The target is a tail protein from a viral metagenome, or possibly one domain of it.

Target sequence: MRKFIRTETVVATINIKNAAGTLVDPGTSILVTITDSAGTDVVDGAAMTKTSTGIYYYNYTPGAATVLGYYIIKYATIDGGLTTIKRDNFVLVA

Starting nanobody, numbered sequentially along the chain: QVQLVESGGGLVQVGGSLRLSCVVSGSTFEGRPIGWYRQAPGKRREMVADILDDGEILYAGSVKGRFTISRDNAKKTSYLQMNNVKPEDTGVYYCRLVDDDMYWGQGTQVTVSS

A model of the two together, with the target as the first chain:
């Protein structure tokens, strides 16, 4: 489990692959939502930055007063009218 | 269906004690983060105490030394022991489980009176 302290940057990264394991871009979009331990979306459906084909990132830097605890990252891709959600997580500690 | 049911809330005098319980059903409990959060009128919901998936326990600074979170995996239950309560502890207390998503109970009211 990845642990971070306040003011450290959490780099949310996702690799998008087809069934053959090849990196591909999503059909329409890739968005990220980060939900804090109290259930608040501190990042709400933000567009991710492309590094290269199939590789996307988003930088989130919690402030000095950000709530501690277990955070959920959700990646949402839309392809052909279908939405796919993948989850990741991290812990914000003191 | 995942359900979290809080109980044990009520009226308590300043300096008194109260024990909250949260019973979880419909989910794996052992090894999952379980925590207590509270919301006072007109304020955002805030962390009170949380047991992380590695067993580390986090407390809000305002309750450290007065409140104790625990769990009983056999009963799928988390407890919040509230000692030496203060007026600022008044609010609705929610338990929260993290499994495939975050799951919240309905809340139980705690009112600290002088």
């Amino acid at each position: 489990m990845r642990k971070f302290i306040r003011t450290e940057t959490v780099v949310a990264t996702i690799n998008i692959k087809n069934a053959a394991g090849t990196l591909v871009d999503p059909g329409t979009s890739i968005l990220v939502t980060i939900t804090d331990s109290a259930g608040t979306d501190v990042v709400d459906g933000a567009a991710m930055t492309k590094t290269s084909t199939g590789i996307y990132y988003y930088n989130y830097t919690p402030g000095a007063a950000t709530v501690l605890g277990y955070y959920i990252i959700k990646y949402a891709t839309i392809d052909g009218g279908l939405t796919t959600i993948k989850r990741d997580n991290f812990v914000l500690v003191a | 269906q995942v359900q979290l049911v809080e109980s044990g809330g009520g009226l308590v005098q300043v300096g008194g004690s109260l024990r909250l319980s949260c019973v979880v059903s419909g989910s794996t409990f052992e090894g999952r983060p379980i925590g207590w959060y509270r919301q006072a009128p007109g304020k955002r919901r805030e962390m009170v105490a949380d047991i992380l998936d590695d067993g580390e326990i986090l407390y809000a600074g305002s309750v450290k030394g007065r409140f104790t979170i625990s769990r009983d995996n056999a009963k799928k239950t988390s407890y919040l022991q509230m000692n030496n309560v203060k007026p600022e502890d008044t609010g609705v207390y929610y338990c929260r489980l993290v499994d495939d998503d975050m799951y919240w109970g309905q809340g139980t009211q705690v009112t600290v009176s002088s």

All structures and outcomes described here are computed, and none has been measured experimentally.

## Trial 1: Asp101Glu + Met102Leu

In the starting design, the initial reference, CDR3 residue Asp101 forms a salt bridge with target Lys74, while Met102 rests against target Thr35, Ser37 and Ile72. Predicted binding is reduced, and the variant cannot be placed reliably on the target. Glutamate's extra length or leucine's branching may spoil the fit, but the two are not tested separately.

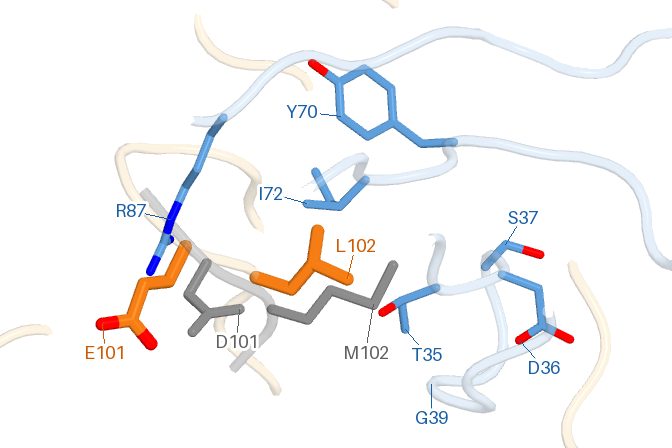
Asp101Glu + Met102Leu near target Thr35, Ser37 and Ile72, with old side chains in gray, new ones in orange and target residues in blue. The close-ups each come from a single predicted structure, whose polar contacts are dashed; the text goes by what most predictions agree on, which may be fewer bonds.

## Trial 2: Pro33Leu + Leu52Val

Pro33 in CDR1 lies against target Tyr70, and Leu52 in CDR2 touches target Val91. The pair is predicted to diminish binding and leaves the binding mode uncertain. Losing proline's rigidity or shortening the side chain at 52 could each disturb these hydrophobic contacts.

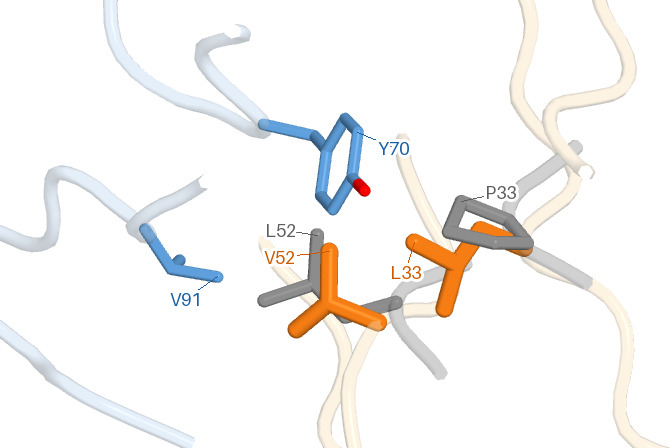
Pro33Leu + Leu52Val with target Tyr70 and Val91.

## Trial 3: Asp53Gly + Leu58Tyr

Both positions belong to CDR2, where Asp53 contacts target Met1 and Leu58 contacts target Leu68. Predicted binding is reduced, with no dependable model of the complex. Glycine may loosen the loop, or tyrosine may be too bulky.

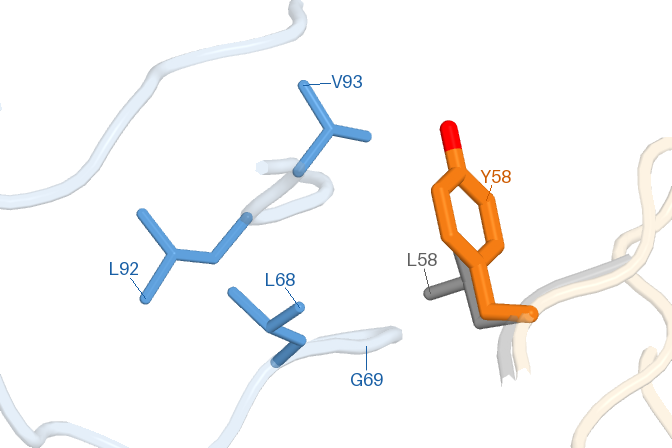
Leu58Tyr, with the variant laid onto the earlier design's pose, near target Leu68, Gly69, Leu92 and Val93.

## Trial 4: Val98Leu

Val98 in CDR3 sits against target Tyr70. Lengthening it to leucine is predicted to diminish binding. No reliable complex emerges, so there are no contacts to explain the loss.

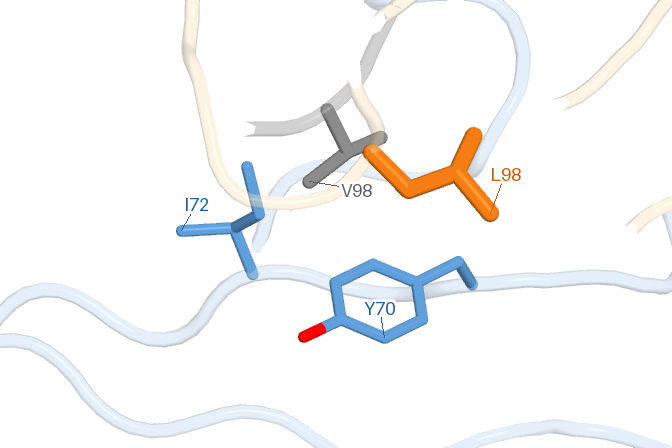
Val98Leu with target Tyr70 and Ile72.

## Trial 5: Ile34Val

Ile34 in CDR1 has no consistent contact with the target. With valine in its place, predicted binding is essentially unchanged. Val34 makes no lasting contact either, and the starting design remains the reference.

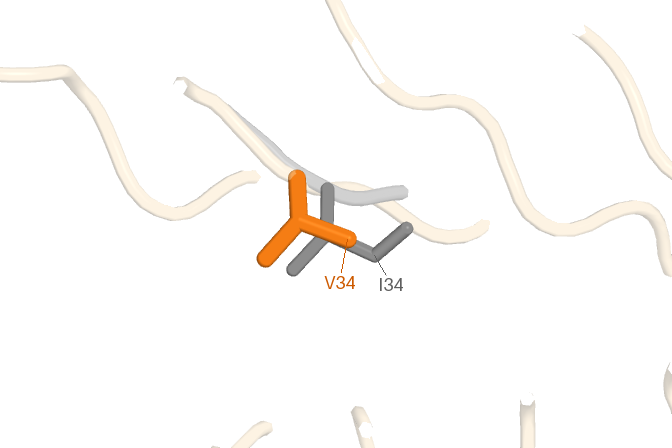
Ile34Val, with no target residue close enough to be drawn.

## Trial 6: Leu52Met + Asp100Trp

Leu52 touches target Val91, and the backbone of CDR3 residue Asp100 hydrogen-bonds to target Arg87. The mutations leave predicted binding about the same and are not kept. Met52 preserves the Val91 contact, while Trp100 retains the backbone bond and also lies against Arg87. The backbone of binder Asp99 gains a bond to that arginine too, so added contacts do not guarantee a benefit.

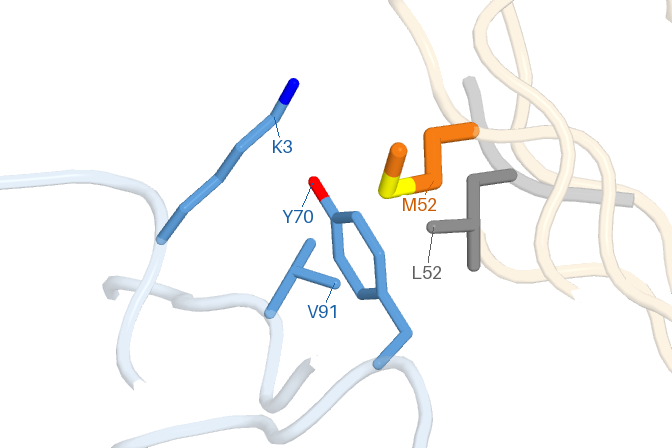
Leu52Met with target Lys3, Tyr70 and Val91.

## Trial 7: Val98Leu + Asp99Glu

Val98 contacts target Tyr70, whereas its CDR3 neighbor Asp99 has no stable partner on the target. Predicted binding is improved, and this variant becomes the reference. Leu98 reaches target Ile72 as well as Tyr70, and the backbone of binder Asp53 gains a hydrogen bond to Tyr70. Since Val98Leu alone was unfavorable, leucine's wider hydrophobic contact cannot be the whole explanation. Glu99 makes no consistent contact but may help the loop accommodate it.

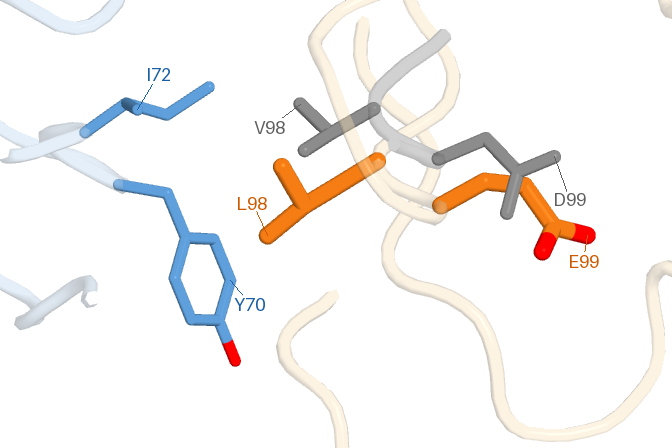
Val98Leu + Asp99Glu with target Tyr70 and Ile72.

## Trial 8: Asp53Pro

In the new reference, Asp53 hydrogen-bonds to target Tyr70 through both backbone and side chain. Proline here is predicted to diminish binding. Pro53 touches target Met1 and Tyr70 but, lacking an amide hydrogen and a carboxylate, keeps neither bond, which probably accounts for the loss. Binder Pro33 also loses target Tyr70 and binder Leu98 loses target Ile72, although binder Arg96 regains a bond to the backbone of target Ser37.

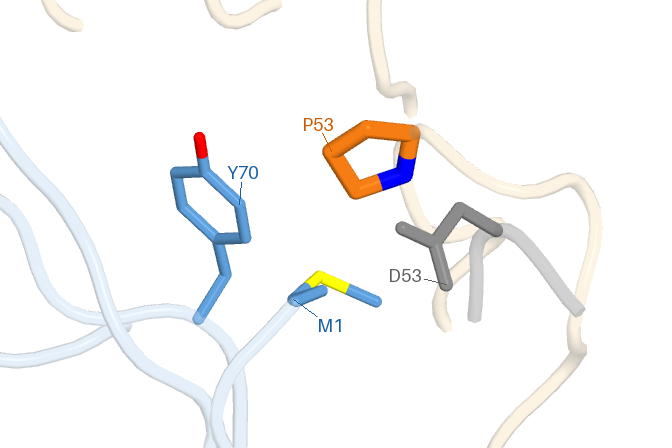
Asp53Pro with target Met1 and Tyr70.

## Trial 9: Arg32Lys + Ile34Val

Neither of these CDR1 residues engages the target consistently. Predicted binding is about unchanged, and the reference stands. Lys32 and Val34 also stay out of steady contact, which fits the neutral result.

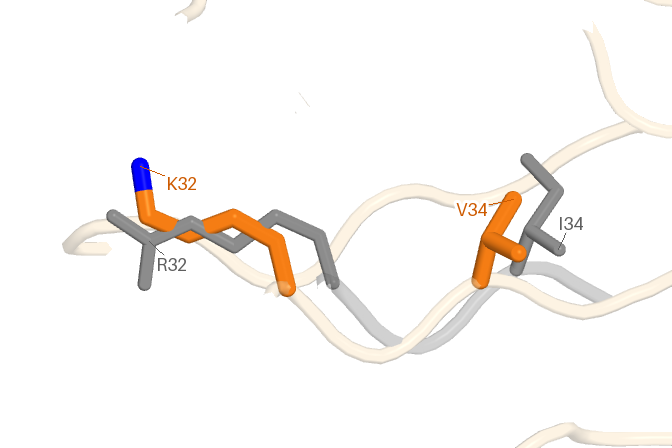
Arg32Lys + Ile34Val, with no target residue near enough to be drawn.

## Trial 10: Pro33Val + Leu52Val

Pro33 lies against target Tyr70, and Leu52 now touches both Tyr70 and Val91 on the target. Predicted binding is sharply reduced, and no trustworthy pose is found. As in trial 2, proline is removed and position 52 is shortened together, so either or both could be responsible.

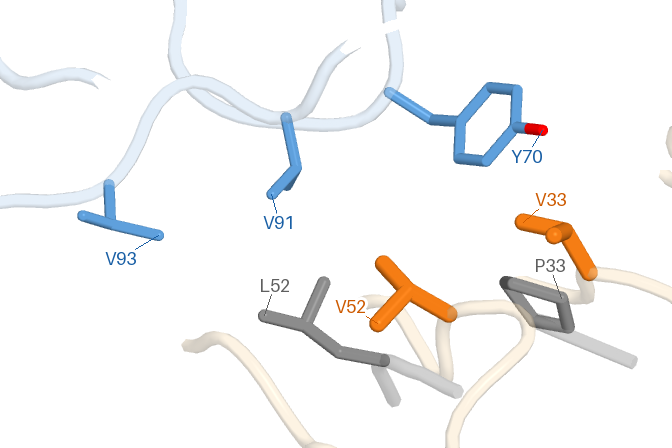
Pro33Val + Leu52Val with target Tyr70, Val91 and Val93.

## Trial 11: Arg96Pro

Arg96 in CDR3 only grazes target Ser37 and Tyr70. Replacing it leaves predicted binding roughly unchanged, so proline is not adopted. Pro96 has no steady contact, but the interface rearranges. Binder Ile34 and framework Tyr37 gain hydrogen bonds to target Tyr70, and binder Pro33 reaches target Met1. Meanwhile, the binder loses the Asp53 backbone bond and the contacts of Leu98 with target Ile72 and Met102 with target Ser37. The gains and losses appear to cancel.

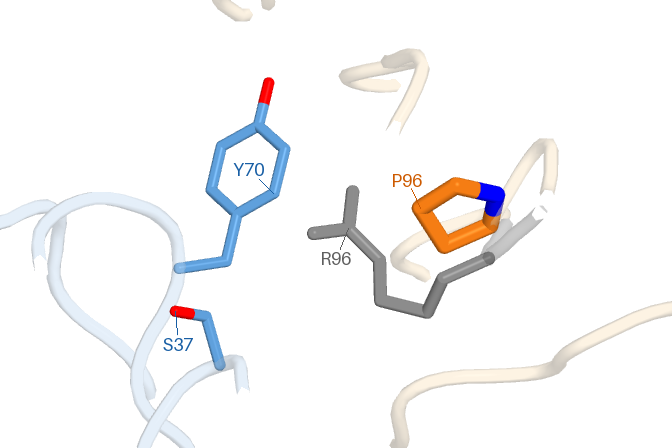
Arg96Pro with target Ser37 and Tyr70.

## Trial 12: Asp54Glu

Asp54 in CDR2 forms a salt bridge with target Lys3. The mutation is predicted to diminish binding. Glu54 has the same charge but makes no stable contact, suggesting that the extra methylene misplaces the carboxylate in this pose.

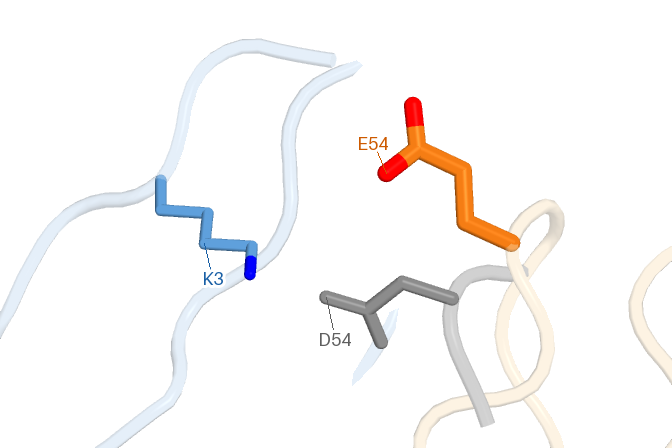
Asp54Glu with target Lys3.

## Trial 13: Arg32Lys + Arg96Val

Arg32 has no regular contact with the target, and Arg96 brushes target Ser37 and Tyr70. Together the mutations are predicted to boost binding, and both enter the reference. Lys32 remains out of contact, while Val96 settles against Tyr70. The backbone of binder Ile34 bonds to Tyr70, and binder Tyr37 bonds to that residue's backbone and touches target Gly69. Lost are the Asp53 backbone bond, the Asp54 salt bridge and the contact of binder Trp104 with target Ala38.

Proline at 96 produced similar new bonds without a gain, so valine's own hydrophobic contact may make the difference. A contribution from Lys32 cannot be excluded.

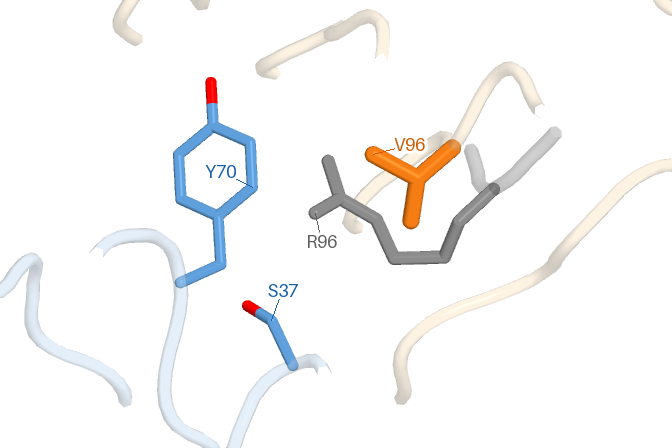
Arg96Val with target Ser37 and Tyr70.

## Trial 14: Gly35Asp

Gly35 in CDR1 makes only glancing contact with target Tyr70. With aspartate there, predicted binding is greatly reduced and the binding mode becomes uncertain. A charged side chain probably finds neither room nor a compensating partner so close to the tyrosine.

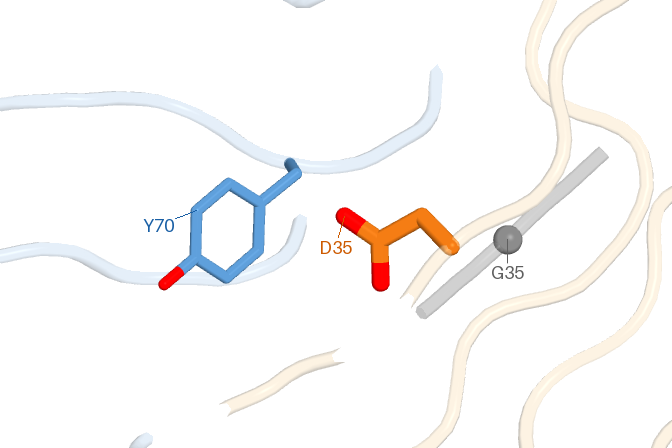
Gly35Asp with target Tyr70.

## Trial 15: Ile34Val

Ile34 now hydrogen-bonds through its backbone to target Tyr70. Predicted binding is improved, and Val34 is carried into the reference. It makes the same bond, so the contacts do not explain the gain. The mutation was neutral in trials 5 and 9, before this bond existed, and the smaller side chain may subtly help position a backbone that now meets the target.

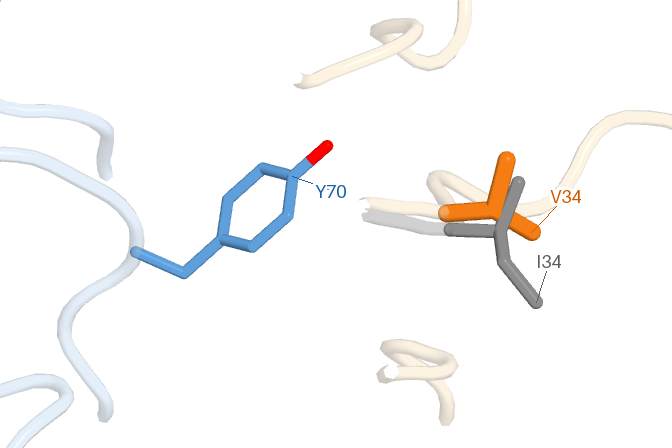
Ile34Val with target Tyr70.

## Trial 16: Leu52Met + Asp53Ile

Leu52 contacts target Lys3, Tyr70 and Val91, while Asp53 lies against target Met1 and hydrogen-bonds to its backbone. The pair is predicted to diminish binding strongly. Met52 retains only the Lys3 contact, and Ile53 loses the bond and scarcely reaches Met1. Methionine was tolerated in trial 6, which casts suspicion on isoleucine, although the interface has since shifted and neither mutation is tested alone.

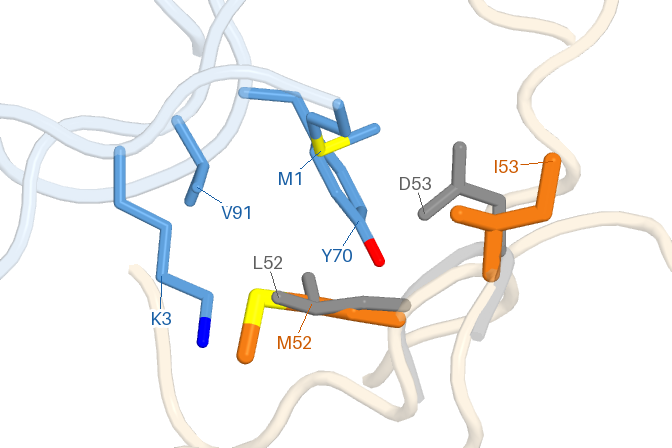
Leu52Met + Asp53Ile with target Met1, Lys3, Tyr70 and Val91.

## Final design

The best design is the reference from trial 15, carrying Arg32Lys + Ile34Val + Arg96Val + Val98Leu + Asp99Glu. Its predicted binding is greatly improved over the start, and its interface is modelled with confidence.

Final sequence: QVQLVESGGGLVQVGGSLRLSCVVSGSTFEGKPVGWYRQAPGKRREMVADILDDGEILYAGSVKGRFTISRDNAKKTSYLQMNNVKPEDTGVYYCVLLEDDMYWGQGTQVTVSS

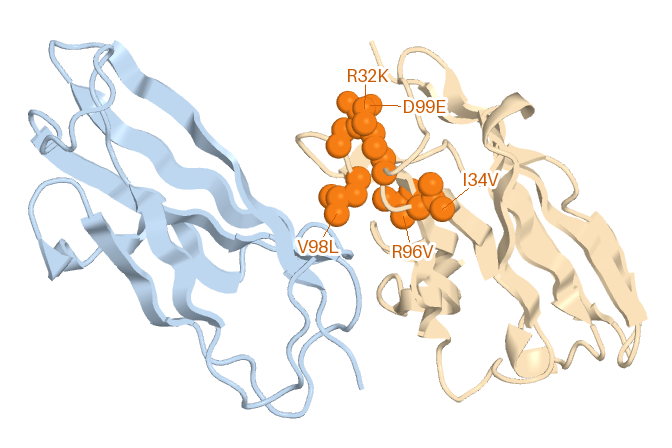
The final complex, with the target in pale blue, the binder in pale orange and side chains that differ from the start as orange spheres.

## What the predictions favor

The predictions favor a binder that surrounds target Tyr70. Binder Pro33, Tyr37, Asp50, Leu52, Val96, Leu98 and Met102 lie against it, and Tyr37 and the backbones of Val34 and Ile51 supply hydrogen bonds. Hydrophobic side chains of the right size suit this region: valine at 96, leucine at 52 reaching target Val91, and methionine at 102 and leucine at 98 covering target Ile72. Leu98 is favored only in the company of Glu99.

Around this center, acidic binder residues pair with the target's basic ones: Glu56 with Lys3, Asp100 with Arg87 and Asp101 with Lys74. Binder Asp53 and Arg45 hydrogen-bond to the backbones of target Met1 and Ser37, respectively.

The predictions argue against putting aspartate in place of binder Gly35, replacing Pro33 while shortening Leu52, and giving up the polar Asp53, since every variant lacking it fared worse. Even conservative changes such as Asp54Glu can be costly, and mutations at 34 and 98 need to be judged again whenever their surroundings change.